Biochemist: The target is a beta-lactamase hydrolase-like protein phosphatase-like domain-containing protein from Rhodobacterales.

Target sequence: MDIRYLTPDFAVSPQIDPAQMPALREAGFTDILCNRPDDEVDADLSFAAMGRAAEAEGLRLHANPIVNGAMTEDNIAAQRRVADAGTKVLAYCRSGTRSTVAWALAMAGTMPTDAIVTAAAQSGYDIRPLAAQIDQRAPG

Starting minibinder: QQQQQQQQQEEEEEEKIIEALLRYLERNPGNREAKSILRQALIRFIMRRNDARFDAAAYRRYHQ

Predicted complex (target, then binder):
């Protein structure tokens, strides 16, 4: 299990296994955010299959599928809504990169751009080329 | 080898697009469409590089 914290309450991960849901609950997560479209995975990793595993542990599973290479404004807004809910969230995709980029764009203006980029880098995601775009979304 | 050359050509084309958009936006800083196109190109660039590192790390773990 490879959990990479961006903040104390928002972590990202590569693809998780349904069998890992009990460990996620024990780590204090209450919400799981699936950033991976179903067409990338076999049926045992589908949103529905992950949802059954999450429900069995009392975890909420959210859908925000991000198509590789085609991240939308709706994706960024949905990532923000889940991040702002005040719960402990694990977001995942194949490598964690899409989950991280959507979070970074979603958090624009809520924390310094340098802090966003540093948090991603500490978790192994180099998003430095996006720094100016994050600044642009933050009015101050 | 053929896939590697094609991927390298695609990366070079994306970098040229990013450079062109940056130059255009220096002259046209309020163009929202150009900013949006630039953002998508930057996201694709970031995805390619980070996923390449992820895939390389997964390969090394498998062969240990």
């Amino acid at each position: 299990m490879d959990i990479r914290y961006l903040t104390p309450d928002f972590a990202v991960s590569p693809q998780i296994d349904p069998a890992q849901m009990p460990a996620l609950r024990e780590a204090g997560f209450t919400d799981i955010l699936c950033n991976r479209p179903d067409d990338e995975v076999d049926a045992d990793l589908s949103f529905a299959a992950m949802g059954r595993a999450a429900e069995a542990e009392g975890l909420r599973l959210h859908a925000n599928p991000i198509v590789n290479g085609a991240m939308t404004e709706d994706n960024i807004a949905a990532q923000r809504r889940v991040a702002d809910a005040g719960t402990k969230v694990l977001a995942y995709c194949r490598s964690g990169t899409r989950s991280t980029v959507a979070w970074a764009l979603a958090m624009a203006g809520t924390m310094p751009t340098d802090a966003i980029v540093t948090a991603a880098a500490q978790s192994g995601y180099d998003i430095r080329p996006l720094a100016a775009q994050i600044d642009q979304r933050a009015p101050g | 080898q053929q896939q590697q050359q094609q991927q390298q050509q695609e990366e070079e084309e994306e970098e040229k697009i990013i450079e062109a958009l940056l130059r255009y936006l220096e002259r046209n800083p309020g163009n929202r469409e150009a900013k949006s196109i630039l953002r998508q190109a930057l996201i694709r660039f970031i995805m390619r590089r980070n996923d390449a590192r992820f895939d390389a790390a997964a390969y090394r773990r498998y062969h240990q």

Structural biologist: The structures and binding effects, however plausible, are all computed rather than measured.

Biochemist: What does the first trial do, with R to L at position 39 in the binder's second helix?

Structural biologist: It is predicted to be beneficial, and this design becomes the reference. R39 forms a salt bridge with the target's E73 and rests against Q133, but lies near the like-charged R137. Leucine gives up the bridge, keeps Q133 and reaches the target's L105. Relief from repulsion and added hydrophobic contact probably outweigh the lost charge pair.

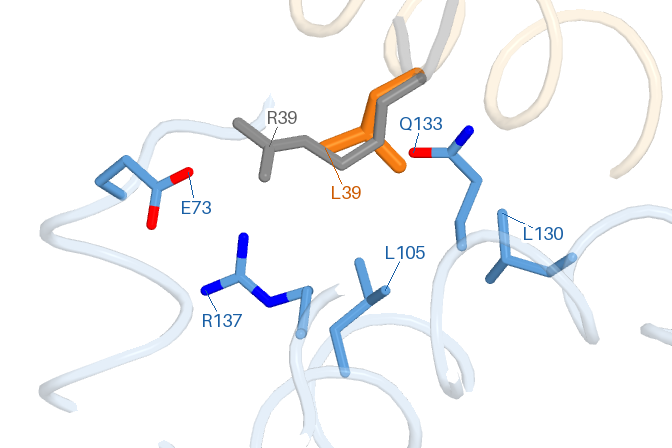
R to L at position 39, with the old side chain gray, the new one orange, and target residues E73, L105, Q133 and R137 blue. Only one of the repeated predictions is pictured each time, with dashes for its possible hydrogen bonds; the text goes by what most predictions agree on, which may be fewer bonds.

Biochemist: And K to Q at position 35, earlier in that helix?

Structural biologist: The edit is predicted to be neutral and is not kept. Either side chain only grazes the target's Q133 and Q136, so the charge seems to matter little.

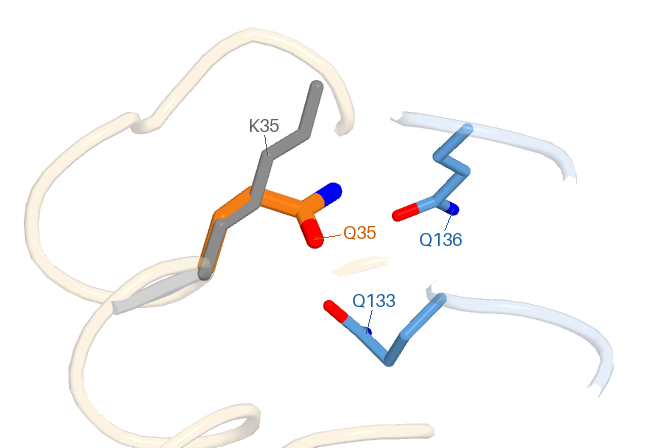
K to Q at position 35, beside target residues Q133 and Q136.

Biochemist: What about M to T at position 47, N to L at 50 and D to H at 51, together?

Structural biologist: They are predicted to destabilize the complex severely, so the reference stands. In the reference, M47 lies against the target's T97 and R98, while N50 touches T97 and hydrogen bonds to the backbone of D126. D51 pairs with the target's R94 and hydrogen bonds to S95 and T97. The edited binder cannot be placed reliably, so its contacts are unknown. Disrupting this polar network is a plausible cause, but no single edit can be blamed.

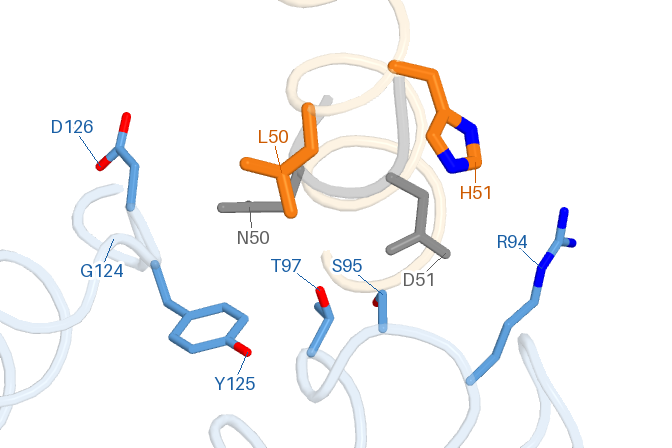
N to L at position 50 and D to H at 51, with target residues R94, S95, T97 and D126.

Biochemist: How about L to F at position 39, L to M at 42 and D to M at 55?

Structural biologist: This set is predicted to be strongly deleterious and is discarded. F39 keeps the target's L105 but loses Q133, and residue 42 moves from Q133 to P129. M55 finds no lasting partner, whereas D55 forms a salt bridge with the target's R94. The binder's I43 also trades M71 and V101 for L130, and D51 loses its bond to T97. The missing charge pair and the disturbed packing may both contribute.

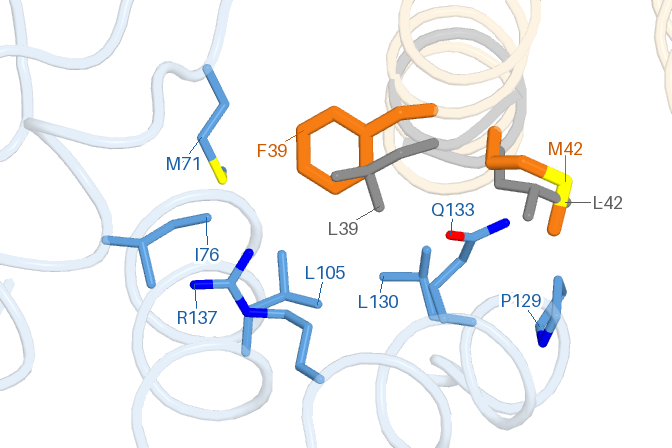
L to F at position 39 and L to M at 42, with target residues L105, P129 and Q133.

Biochemist: What happens with N to Q at position 50?

Structural biologist: The predicted effect is neutral, and asparagine stays. The longer amide preserves contact with the target's T97 and the bond to the D126 backbone, adding contact with Y125 and a bond to the G124 backbone. Meanwhile the binder's D51 loses its bond to T97, so gains and losses may cancel.

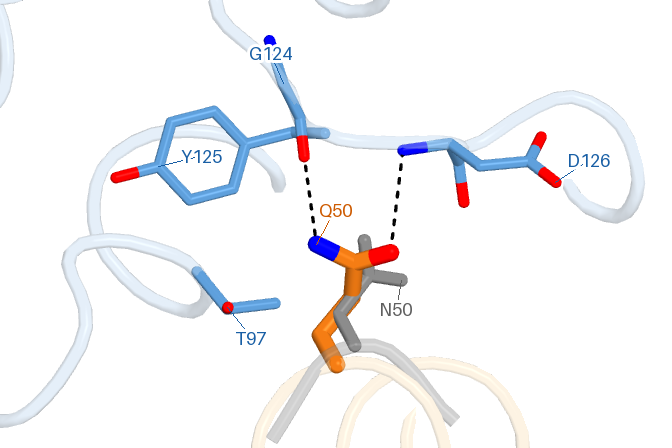
N to Q at position 50, among target residues T97, G124, Y125 and D126.

Biochemist: What of F to Q at position 45, I to V at 46 and F to I at 54?

Structural biologist: Together they are predicted to stabilize the complex, giving a new reference that also retains L39. Q45 only brushes the target's P129, which phenylalanine leans against. V46 keeps isoleucine's contacts with I127, P129 and L130. Residue 54 leaves the target's P14 and R94, keeps S95 and gains Y125.

Elsewhere, the binder's I43 reaches L105, N50 settles against D126, and R53 hydrogen bonds to the G124 backbone. Smaller side chains may let the helix seat more closely, though the credit belongs to the set as a whole.

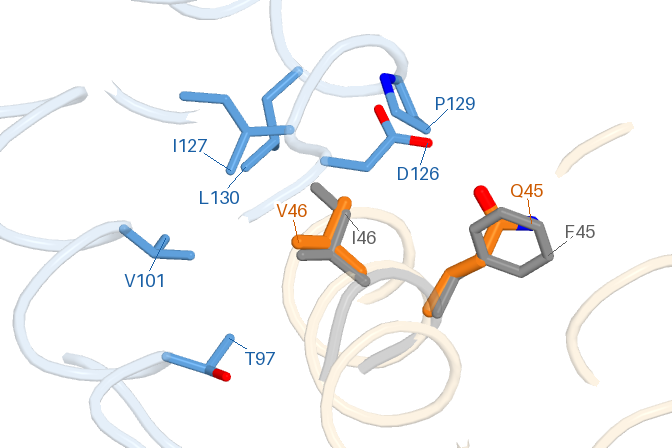
I to V at position 46 and F to Q at 45, near target residues I127, P129 and L130.

Biochemist: On this reference, what does K to Q at position 35 do?

Structural biologist: Again it is predicted to be neutral, so lysine remains. K35 skims the target's Q133, and glutamine skims Q133 and Q136, apparently too lightly to matter.

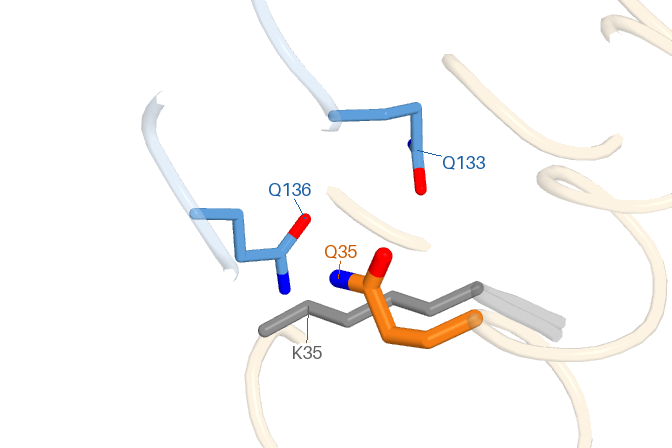
K to Q at position 35, near target residues Q133 and Q136.

Biochemist: And L to K at position 42?

Structural biologist: Predicted stability is about the same, and the reference holds. Leucine rests on the target's Q133, whereas lysine lies against P129 and hydrogen bonds to its backbone. One modest interaction seems to replace another.

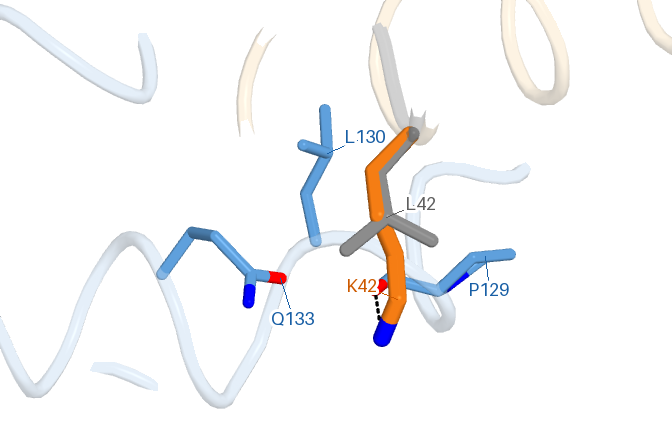
L to K at position 42, with target residues P129, L130 and Q133.

Biochemist: How does N to Y at position 50 fare?

Structural biologist: Tyrosine is predicted to be deleterious and is dropped. It keeps the target's T97 and Y125 and the bond to the D126 backbone, but loses asparagine's packing against D126. The binder's R49 gains a salt bridge with D126, yet I43 loses L105, D51 its bond to T97, and R53 its bond to G124. Since glutamine is tolerated on the earlier reference, the bulky ring may be what unsettles the neighboring contacts.

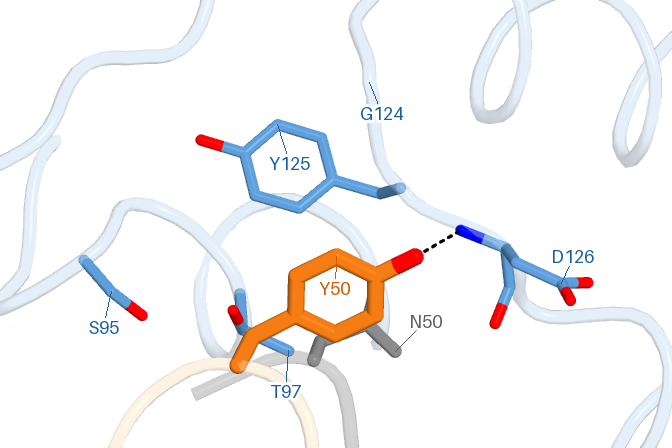
N to Y at position 50, among target residues T97, G124, Y125 and D126.

Biochemist: What about E to R at position 10, in the binder's first helix?

Structural biologist: The charge reversal is predicted to be neutral and is not adopted. Neither residue makes lasting contact with the target.

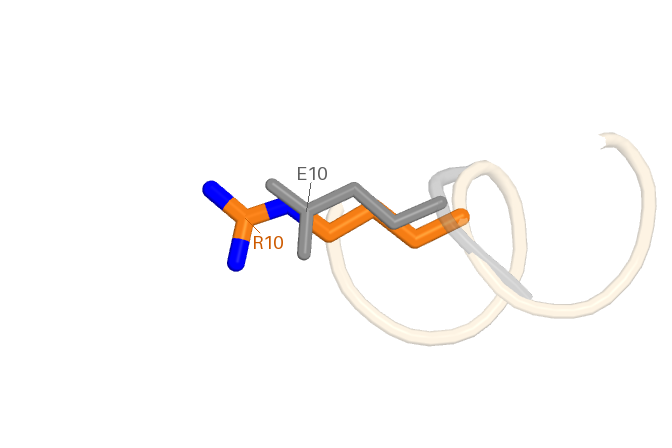
E to R at position 10, with no target residue close enough to draw.

Biochemist: And Q to I at position 6, in the same helix?

Structural biologist: No appreciable change is predicted, so glutamine stays. Like glutamine, isoleucine has no persistent partner on the target, leaving its hydrophobic surface unused at the interface.

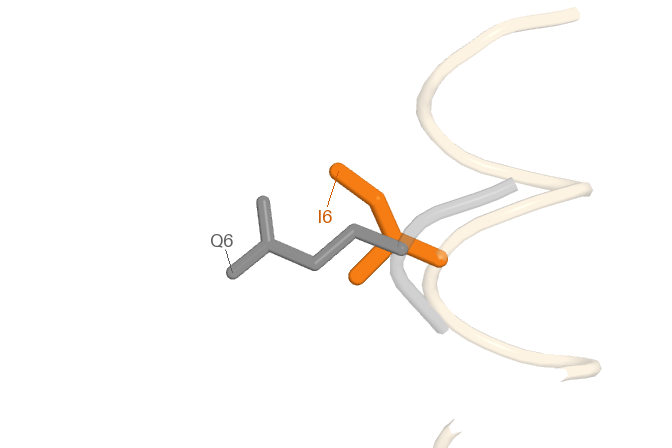
Q to I at position 6, with no target residue near enough to show.

Biochemist: Back in the second helix, what follows from V to Q at position 46, M to S at 47 and D to L at 51?

Structural biologist: The combination is predicted to destabilize the complex greatly and is set aside. The binder shifts on the target. Residue 46 leaves the nonpolar I127, P129 and L130 for T97, Y125 and D126, bonding to the D126 backbone. Serine only grazes S95 and T97, where methionine lies against T97 and R98. L51 touches R94 and S95 but cannot make aspartate's salt bridge or hydrogen bonds.

The binder's Q40 gains G69 and L42 swaps Q133 for P129 and L130, while I43 loses L105 and N50 loses T97. A polar residue at a nonpolar patch and the reverse at a charged one probably both hurt, though their effects cannot be separated.

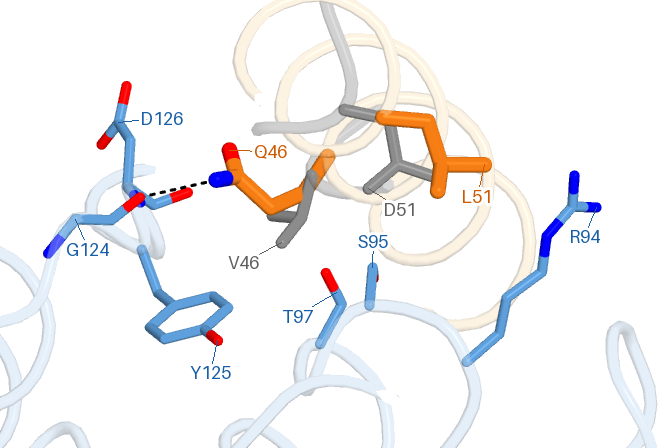
V to Q at position 46 and D to L at 51, the old binder overlaid on the new pose, with target residues R94, S95, T97 and D126.

Biochemist: What does Q to M at position 45 give?

Structural biologist: A neutral result is predicted, leaving the reference unchanged. Methionine makes fuller contact with the target's P129 than glutamine does, but that contact appears to be worth little.

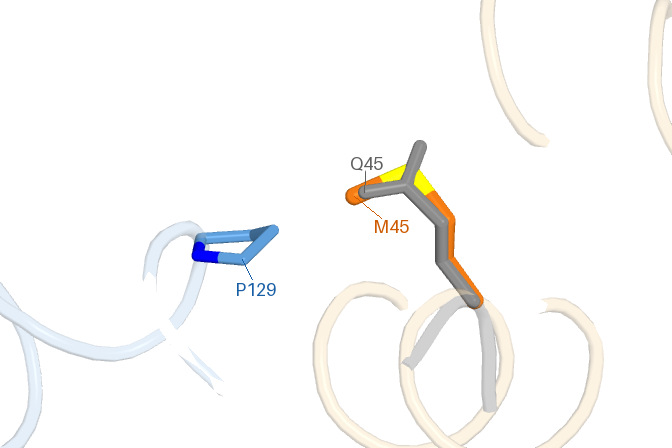
Q to M at position 45, next to target residue P129.

Biochemist: And M to H at position 47?

Structural biologist: Histidine is predicted to be neutral and is not carried forward. It preserves methionine's contacts with the target's T97 and R98, and also touches and hydrogen bonds to N68. The site apparently accepts a polar residue large enough to span it, though the contacts do not explain why the new bond brings no gain.

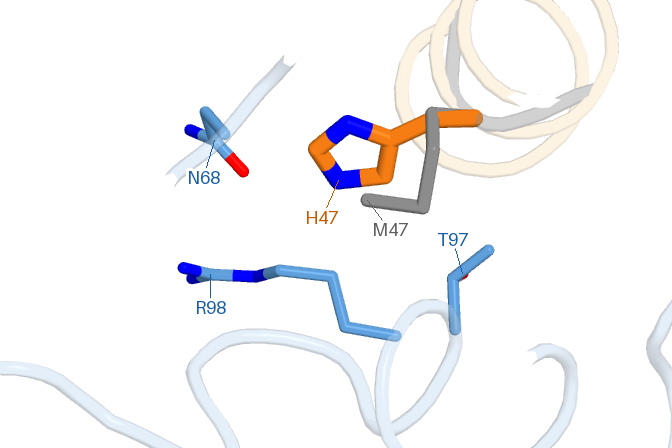
M to H at position 47, with target residues N68, T97 and R98.

Biochemist: How about L to I at position 42?

Structural biologist: This is predicted to leave stability much as it is, so leucine remains. Isoleucine keeps the target's Q133 and adds P129 and L130. As with lysine, different contacts give a similar result, suggesting a permissive position.

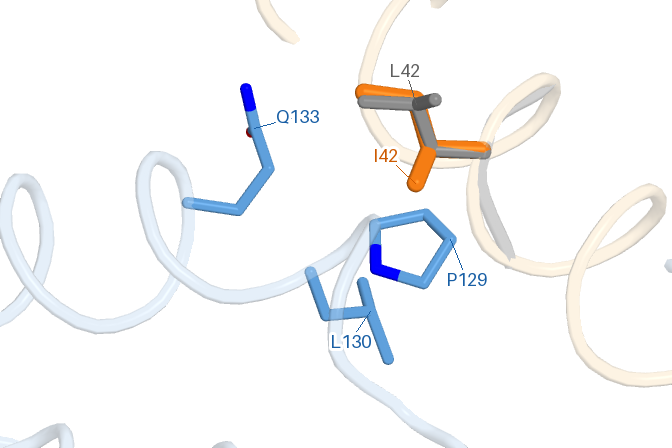
L to I at position 42, beside target residues P129, L130 and Q133.

Biochemist: What about R to Y at position 44?

Structural biologist: The swap is predicted to be neutral, and the reference stands. Arginine lies against G69 in a target loop, while tyrosine scarcely reaches it. With no salt bridge to the target at stake, there seems little to lose.

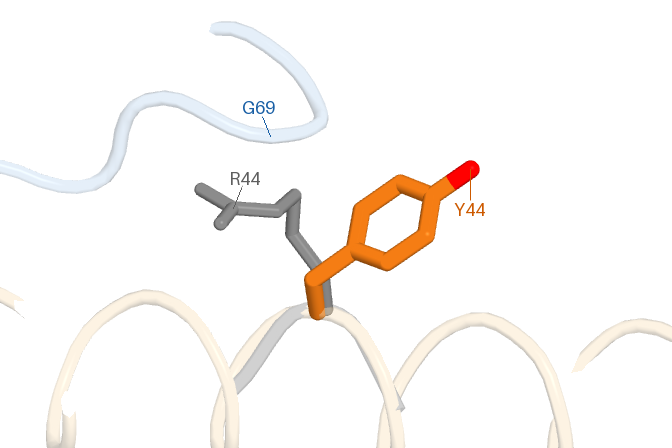
R to Y at position 44, near target residue G69.

Biochemist: And R to Q at position 44?

Structural biologist: Glutamine, too, is predicted to be neutral and is not kept. It only brushes the target's N68 and G69, again suggesting that arginine's contact with G69 contributes little.

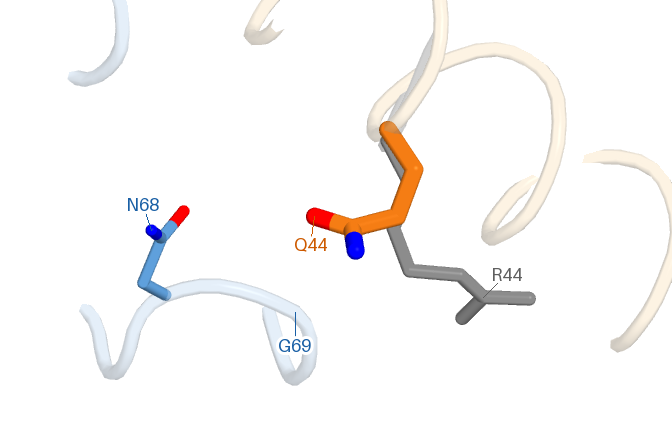
R to Q at position 44, near target residues N68 and G69.

Biochemist: Which design comes out best overall?

Structural biologist: The one with R to L at position 39, F to Q at 45, I to V at 46 and F to I at 54. It is predicted to bind better than the start, with a confidently modelled interface.

Its sequence: QQQQQQQQQEEEEEEKIIEALLRYLERNPGNREAKSILLQALIRQVMRRNDARIDAAAYRRYHQ

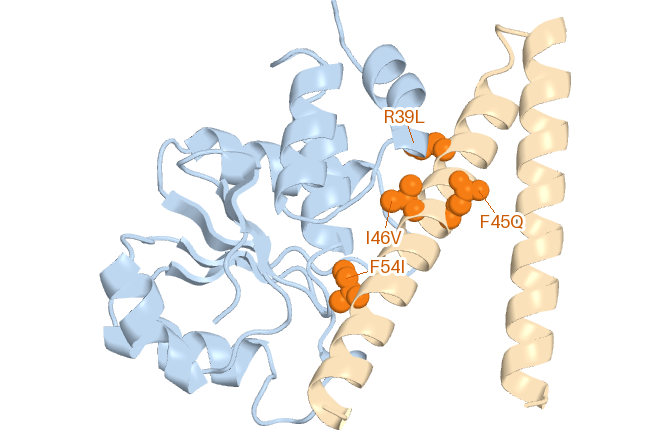
The final complex, with the target pale blue, the binder pale orange, and side chains that differ from the start as orange spheres.

Biochemist: So what does this target want from a binder?

Structural biologist: The predictions favor a helix with a nonpolar stretch followed by a polar one. Modest aliphatic side chains suit binder positions 39, 43 and 46, covering the target's M71, V101, L105, I127, P129 and L130, while Q40 bonds to the M71 backbone. Position 47 takes methionine or histidine against T97 and R98, and isoleucine at 54 fits beside S95 and Y125.

An amide at 50 and arginine at 53 engage the backbone of the target's G124 to D126 loop. Aspartates at 51 and 55 pair with the target's R94 and look worth preserving, although they are replaced only alongside other edits. Positions 6, 10, 35, 42, 44 and 45 tolerate the single edits tried.

The predictions argue against a positive charge at 39 near the target's R137, an aromatic ring at 50, and combined edits that shrink residue 47 or strip the acids facing R94.